# Designing a minibinder against RuvC

The target is the bacterial crossover junction endodeoxyribonuclease RuvC.

Target sequence: MVILGIDPGFSVTGYSILKKQSGLTAGLKNKNQITLLDHGFLKMSAAQSLSVKVGIFHDLFTEKIKLHGVTVISLETPFLGKNAQTFLKLGYLRGILYLLAQQHGLAICEFAPREVKQNVTGYGAATKEQVAQVLSMLFPQIPKPLKEDVTDAIAISLCGLWQSERKHL

Starting binder sequence: GLSREERLKEARRELFVLMYERFREEGEAAVVARIFFGGDPEEELEKLPFDPETLEELEEFFEKYPDVIEDDPTLRAARRRFRRALQ

Predicted structure:
């Protein structure tokens, strides 16, 4: 299975792509492995119109889904903070991801921030540094120091991976 | 080749990945995290159920890294737990 984890944002969207190979392909002594296939961010200028940003966002993730053979999209549930306009605008990006999931036959997983920390570290009140420690051990190829956008996206991807694995059992 | 310090880091990472992927039942992720970060590895390792497949993977791990096990309290504790599970 291949998980696309996304932390949507109109200024910066973090993303990561994880693959877990089944023991069936190992057949022998090889073990299941979690591989980080891709990670990055999409930066969009405040000067760009909403329709342009939505188009850029859609086109990037369509390309990533096809390139890596994504089977699951994993998202963090946004908080309704003090800025309702920001919260509503994030709904546009989330709506695009739901459309892409329908179009490509993908599953969607959503997690509260506490659930992400719980899944990654086993501790819902984990600090950002405790999450980063786990991710650094799992994925030593990530440049250090870890950027929060990368850390967040990878953590979200792990949550989707583990939830998808449990549903298949 | 790798220095002894680099092999130790590799061994710690490989053991962490093995355990993190193996122990996914409720509460086990926290136990694995505490084994490697801030907990007492001797105490925490006793909380995990080592089945035959886990023992096979651990045997391969200890055969791969015999040179650095004594350098680290976590690796020593894991080897002791492994040996007890074989009895």
């Amino acid at each position: 299975m291949v998980i696309l984890g996304i932390d949507p944002g109109f200024s910066v969207t973090g993303y990561s792509i994880l693959k877990k190979q089944s023991g069936l392909t190992a057949g022998l002594k090889n073990k299941n492995q979690i591989t980080l296939l891709d990670h990055g961010f999409l930066k969009m200028s405040a000067a760009q119109s909403l329709s342009v940003k939505v188009g850029i966002f859609h086109d990037l993730f369509t390309e990533k889904i096809k390139l890596h053979g994504v089977t699951v999209i994993s998202l963090e549930t946004p908080f309704l903070g003090k800025n309702a306009q920001t919260f509503l605008k994030l709904g546009y990006l989330r709506g695009i991801l739901y459309l892409l999931a329908q179009q490509h036959g993908l599953a969607i997983c959503e997690f509260a921030p506490r659930e992400v920390k719980q899944n990654v570290t086993g501790y819902g009140a984990a600090t950002k540094e405790q999450v980063a420690q786990v991710l650094s051990m799992l994925f030593p190829q990530i440049p250090k120091p870890l950027k929060e956008d990368v850390t967040d996206a990878i953590a979200i991807s792990l949550c989707g991976l583990w939830q998808s694995e449990r549903k298949h059992l | 080749g790798l220095s002894r310090e680099e092999r130790l880091k590799e061994a710690r990472r490989e053991l962490f990945v093995l355990m993190y992927e193996r122990f996914r039942e409720e509460g086990e992720a926290a136990v694995v995290a505490r084994i490697f970060f801030g907990g007492d590895p001797e105490e925490e390792l006793e909380k995990l159920p080592f089945d035959p497949e886990t023992l096979e993977e651990l045997e391969e791990f200890f055969e791969k890294y015999p040179d650095v096990i004594e350098d680290d309290p976590t690796l020593r504790a894991a080897r002791r737990r492994f040996r007890r599970a074989l009895q």

All structures and binding effects described here are computer predictions, not laboratory measurements.

1. What happens with F37T, which puts a small, polar threonine in place of a binder loop phenylalanine resting against the target's Q133 and M137? Computed binding goes down, and the starting design remains the incumbent, the best design so far. T37 still meets Q133 but loses M137, which the binder's F36 now touches instead. The large ring probably covers the methionine in a way that its neighbour cannot fully replace.

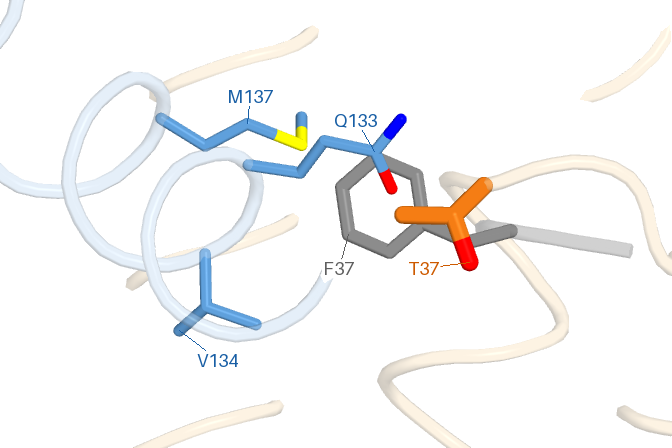
F37T beside target residues Q133, V134 and M137, with the old side chain in gray, the new one in orange and the target's residues in blue. Here and below, any dashes link polar atoms that lie close in one sampled model; the text follows the consensus of the predictions, so the two can differ.

2. How does F16D fare, placing a charge where a ring on the binder's first helix lies against the target's hydrophobic V134, M137 and L138? Predicted binding is about the same, and the mutation is not kept. D16 retains only M137, and the binder shifts: its V17 and Y20 reach M137 and its F36 reaches Q133, while Y20 gives up the target's L138 and W162 and a hydrogen bond to the V120 backbone. The new contacts may offset the lost ones, so a similar outcome need not mean a similar interface.

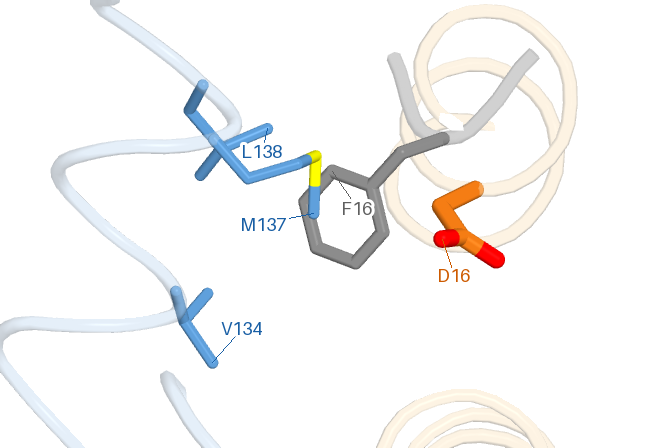
F16D with target residues V134, M137 and L138.

3. The binder's E60, on its fourth helix, forms a salt bridge with the target's K31, so what follows when E60A removes the charge? The variant comes out level in the prediction, and the incumbent stays. A60 merely grazes the target's K29. The bridge apparently contributes little, as is common when water can solvate both charges well.

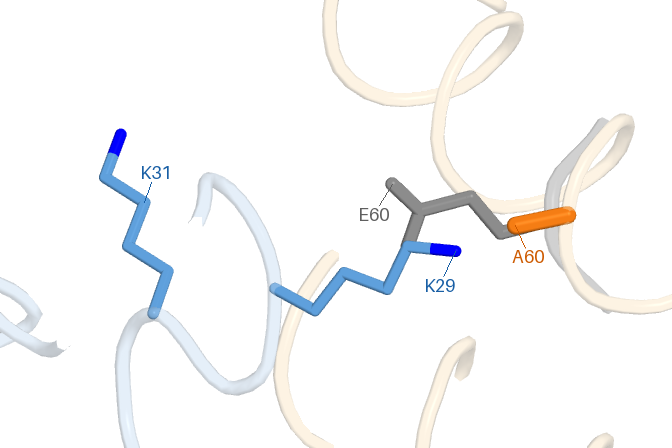
E60A with target residues K29 and K31.

4. Can asparagine stand in for tyrosine in Y20N? On the binder's first helix, Y20 hydrogen bonds to the backbone of the target's V120 and nestles among V120, V134, L138 and W162. The variant is predicted to bind far more weakly and is set aside. It cannot be placed reliably on the target, so its contacts are unknown. Asparagine is presumably too short to reach the same backbone and too polar to replace the ring on this hydrophobic surface.

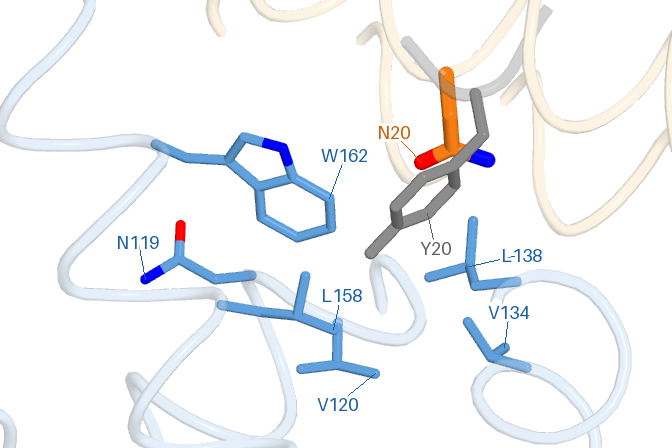
Y20N among target residues N119, V120, V134, L138, L158 and W162.

5. What does R12M do at a first-helix position where the binder's arginine only brushes the target's M137? Computed binding hardly moves, and the arginine stays. M12 makes the same glancing contact, while elsewhere the binder's E60 gains a salt bridge to the target's K29. This position seems too peripheral for a hydrophobic side chain to bury much surface.

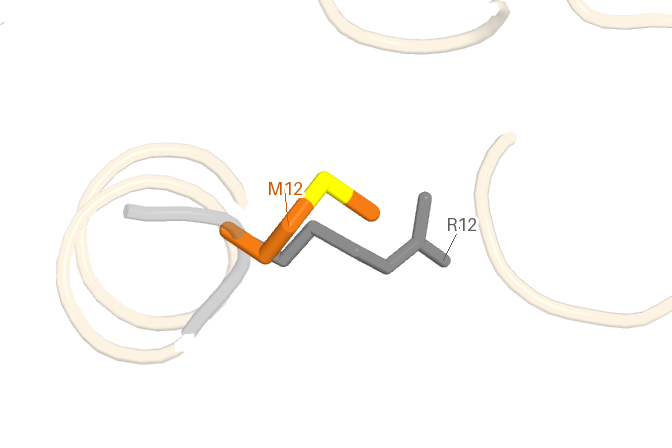
R12M, with no target residue near enough to be drawn.

6. Does reversing a charge matter, as when E60R puts arginine in place of the binder glutamate paired with the target's K31? Predicted binding is essentially unchanged, leaving the incumbent in place. R60 loses the salt bridge and only skims K31. Both side chains are long and flexible, which may let their like charges avoid each other.

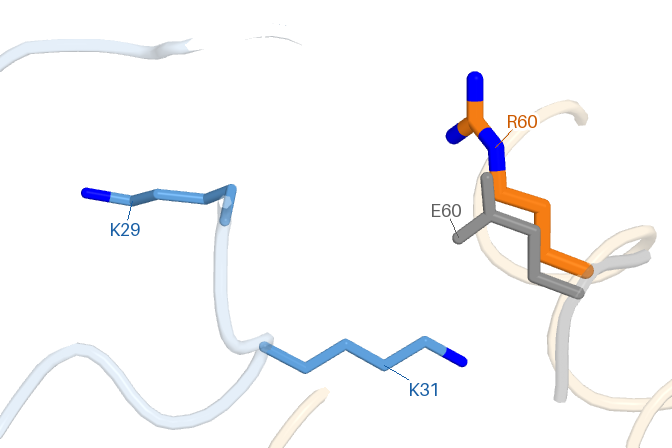
E60R with target residues K29 and K31.

7. What comes of A30S, which adds a hydroxyl to an alanine on the binder's second helix that sits against the target's G122? The prediction is a near tie, and A30 is retained. Serine rests on G122 just as alanine does. It is probably small enough to fit, but its hydroxyl picks up no new hydrogen bond to the target.

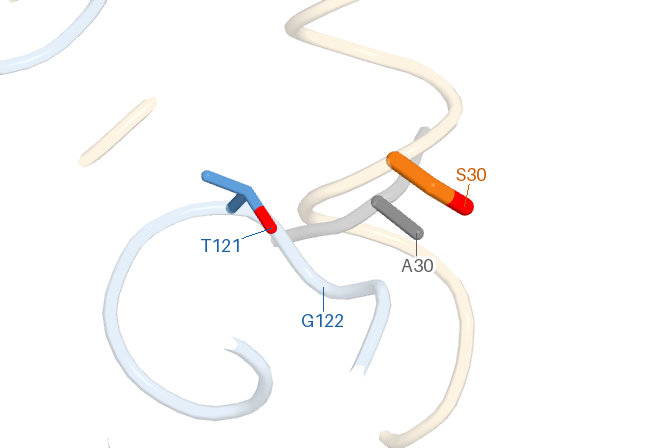
A30S with target residues T121 and G122.

8. Next door, the binder's A29 scarcely reaches the target's T121 and G122, so how does the bulkier side chain of A29L fare? Computed binding goes up, and this variant becomes the incumbent. L29 settles against both T121 and G122. Glycine has no side chain to shield its backbone, and leucine likely has the reach to cover that surface and the adjoining threonine.

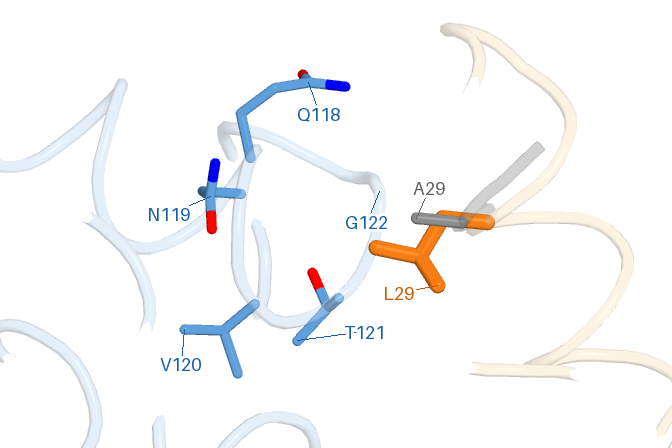
A29L beside the target stretch from Q118 to G122.

9. What if E21D shortens a glutamate on the binder's first helix that leans on the target's I34 and W162? The variant is predicted to bind about as tightly as the incumbent and is not adopted. D21 leaves those hydrophobic residues to touch and hydrogen bond with the target's N32. This looks like an exchange of interactions of similar worth.

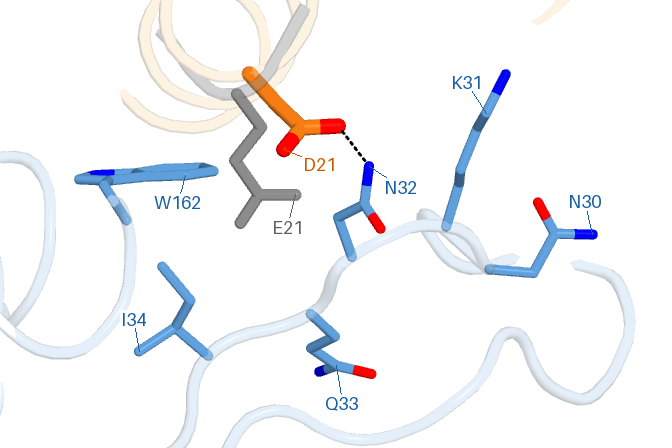
E21D with target residues including N32, Q33, I34 and W162.

10. How does R24V turn out, given that this binder loop arginine lies against the target's W162 and hydrogen bonds to the backbone of N119? It comes out far behind in the prediction, so R24 stays. Valine keeps contact with W162, but the hydrogen bond is gone. The binder's Y20 also stops pressing on the target's V120, and L29 moves from T121 and G122 to W162, while the binder's E21 gains a hydrogen bond to the target's I34 backbone. The arginine's long reach to N119 may hold the neighbouring parts of the binder in register.

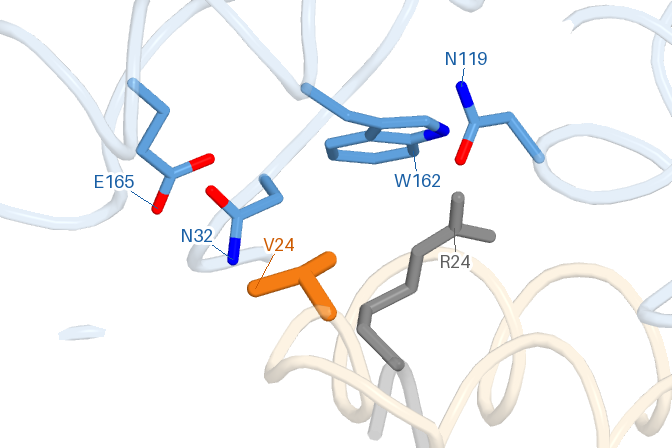
R24V with target residues N32, N119, W162 and E165.

11. Does R22N make a difference, replacing a first-helix arginine of the binder that has no consistent contact with the target? Computed binding holds steady, and the mutation is dropped. N22 finds no lasting partner either, which probably explains why its length and charge count for so little.

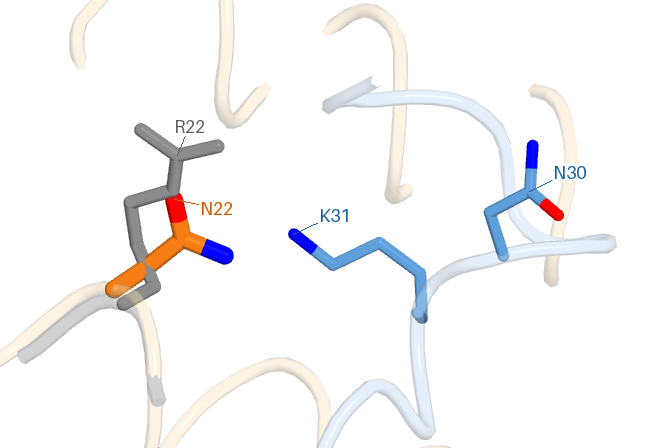
R22N with target residues N30 and K31.

12. What is the effect of A33H, which introduces a polar ring where an alanine on the binder's second helix just grazes the target's T121? Predicted binding is improved, and the incumbent now carries A29L+A33H. H33 lies against the target's Y123 and Q130. The backbone of the binder's A30 also gains a hydrogen bond to Y123, although the binder's V17 loses contact with the target's L138. Histidine plausibly suits a site that offers both an aromatic ring and a polar amide, and it spans a gap that alanine leaves open.

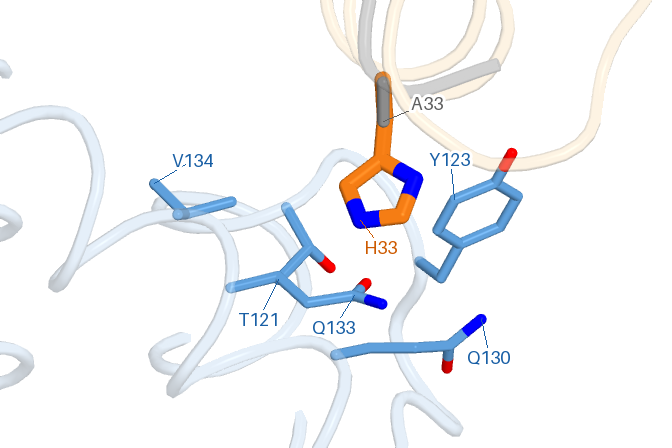
A33H with target residues T121, Y123, Q130, Q133 and V134.

13. On the binder's fourth helix, E57 makes only faint contact with the target's N30, so what does trimming it with E57D do? The variant draws roughly even in the prediction and is not carried forward. D57 lightly touches the target's L28 and K31, and the hydrogen bond from the binder's A30 backbone to the target's Y123 disappears. That loss has no clear cost, suggesting that the benefit of H33 does not rest mainly on this bond.

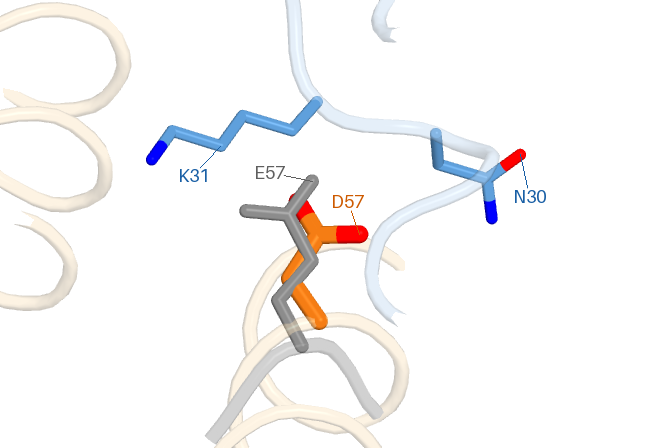
E57D with target residues N30 and K31.

14. What happens when L29S puts a small, polar serine in place of the binder leucine covering the target's T121 and G122? Predicted binding is reduced, and the incumbent keeps L29. Serine barely reaches either residue, much like the original alanine. Taken together, the three side chains suggest that this position needs enough bulk to meet the target, and that a hydroxyl is no substitute.

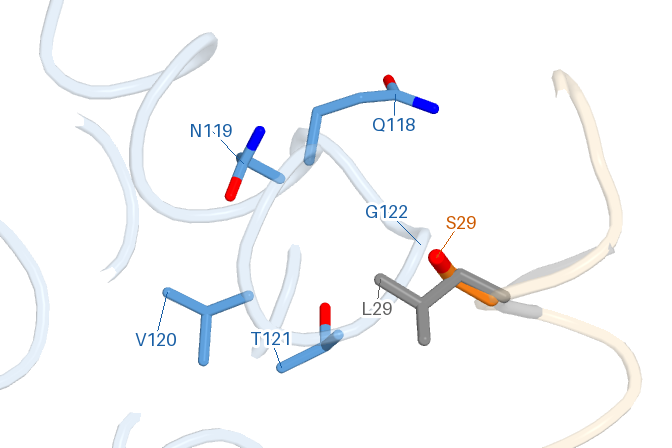
L29S beside the target stretch from Q118 to G122.

15. How does E60R behave in the present incumbent, where the binder's E60 rests against the target's K29 and forms a salt bridge with it? Computed binding stays about where it is, and E60 remains. R60 has no persistent contact with the target. Whichever lysine the glutamate pairs with, the pairing appears dispensable.

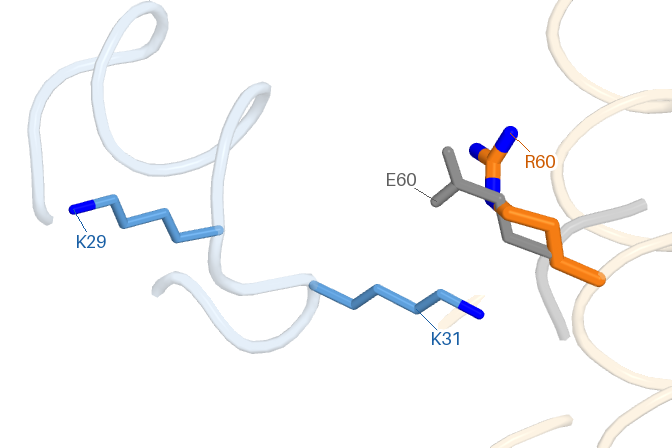
E60R shown alongside the target's K29 and K31.

16. What about E57F, which swaps the binder glutamate that skims the target's N30 for a large aromatic residue? Predicted binding shows no real change, so the incumbent stands. F57 does make contact with the target's K29, and a ring can lie comfortably along the hydrocarbon part of a lysine. That lysine belongs to a loop, however, and may be too mobile or exposed for the contact to add much.

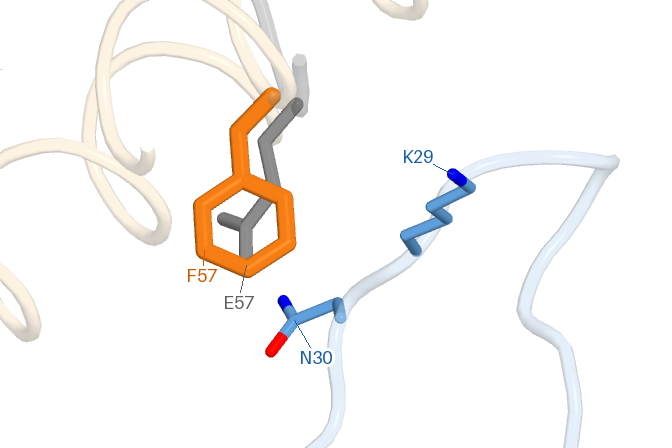
E57F with target residues K29 and N30.

17. The binder's E21 now only brushes the target's N32, Q33 and I34, so what follows from making it hydrophobic with E21L? The variant comes out neither ahead nor behind in the prediction and is not kept. L21 fits against the target's I34 and W162, and the binder's V17 regains the target's L138. The chemistry looks well matched, and the contacts do not explain the lack of a gain.

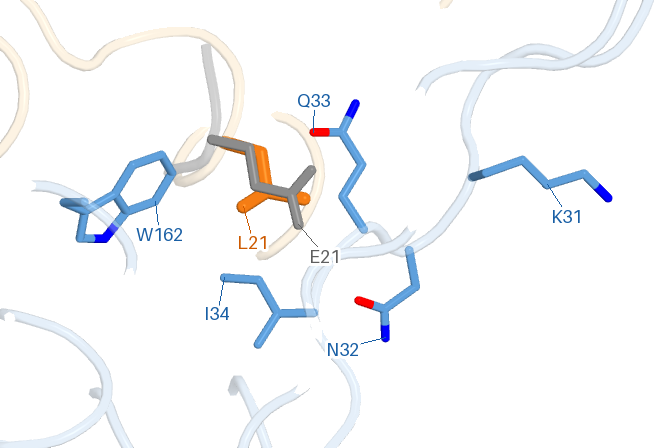
E21L with target residues K31, N32, Q33, I34 and W162.

18. Does P73E alter anything by replacing a proline on the binder's fifth helix that makes no regular contact with the target? Predicted binding is effectively unchanged, and the proline stays. E73 also remains clear of the target, so any effect on the helix seems not to reach the interface.

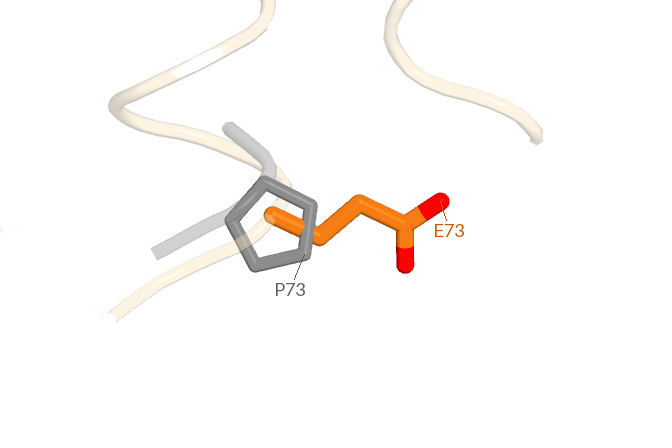
P73E, with no target residue close enough to appear.

The best design overall is A29L+A33H. It is predicted to bind far more tightly than the starting design, and its interface is modelled with confidence.

Final binder sequence: GLSREERLKEARRELFVLMYERFREEGELAVVHRIFFGGDPEEELEKLPFDPETLEELEEFFEKYPDVIEDDPTLRAARRRFRRALQ

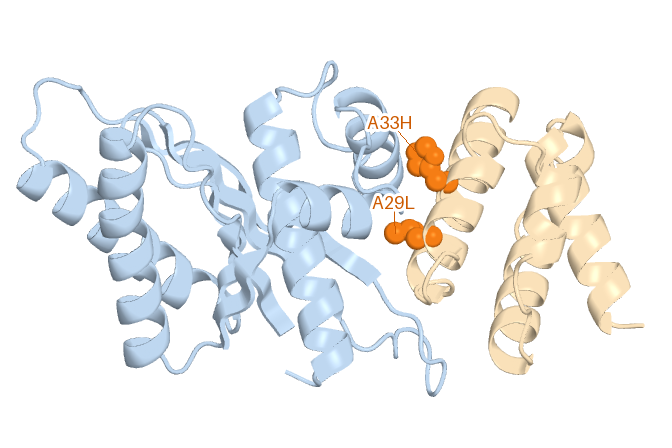
The whole final complex, with the target in pale blue, the binder in pale orange and the side chains changed by A29L+A33H as orange spheres.

What, then, does this target want from a binder? The predictions favor, above all, long side chains that both cover hydrophobic surface and hydrogen bond to the target's backbone. The binder's Y20 does this among the target's V120, V134, L138 and W162, and its R24 does so at W162 and N119. They also favor a large ring at binder position 37, against the target's Q133 and M137. On the binder's second helix they reward side chains that close gaps: a bulky hydrophobic residue such as leucine at 29 for the target's T121 and G122, and histidine at 33 for Y123 and Q130. Either alanine or serine fits at binder position 30.

The binder's R13 also touches the target's M137 and P140 in the final model, and its R34 hydrogen bonds to Y123, but neither is tested by mutation. The binder's F16 covers the target's V134, M137 and L138, although aspartate is tolerated there in the starting design, with a shift in pose.

The predictions argue against shrinking the binder's side chains at 20, 24, 29 and 37, especially the first two. They are largely indifferent to the mutations tried at 12, 21, 22, 57, 60 and 73, even where a salt bridge is lost or a hydrophobic contact appears. What they favor is keeping Y20 and R24 in place while fitting the second helix more closely to the target around T121, G122 and Y123.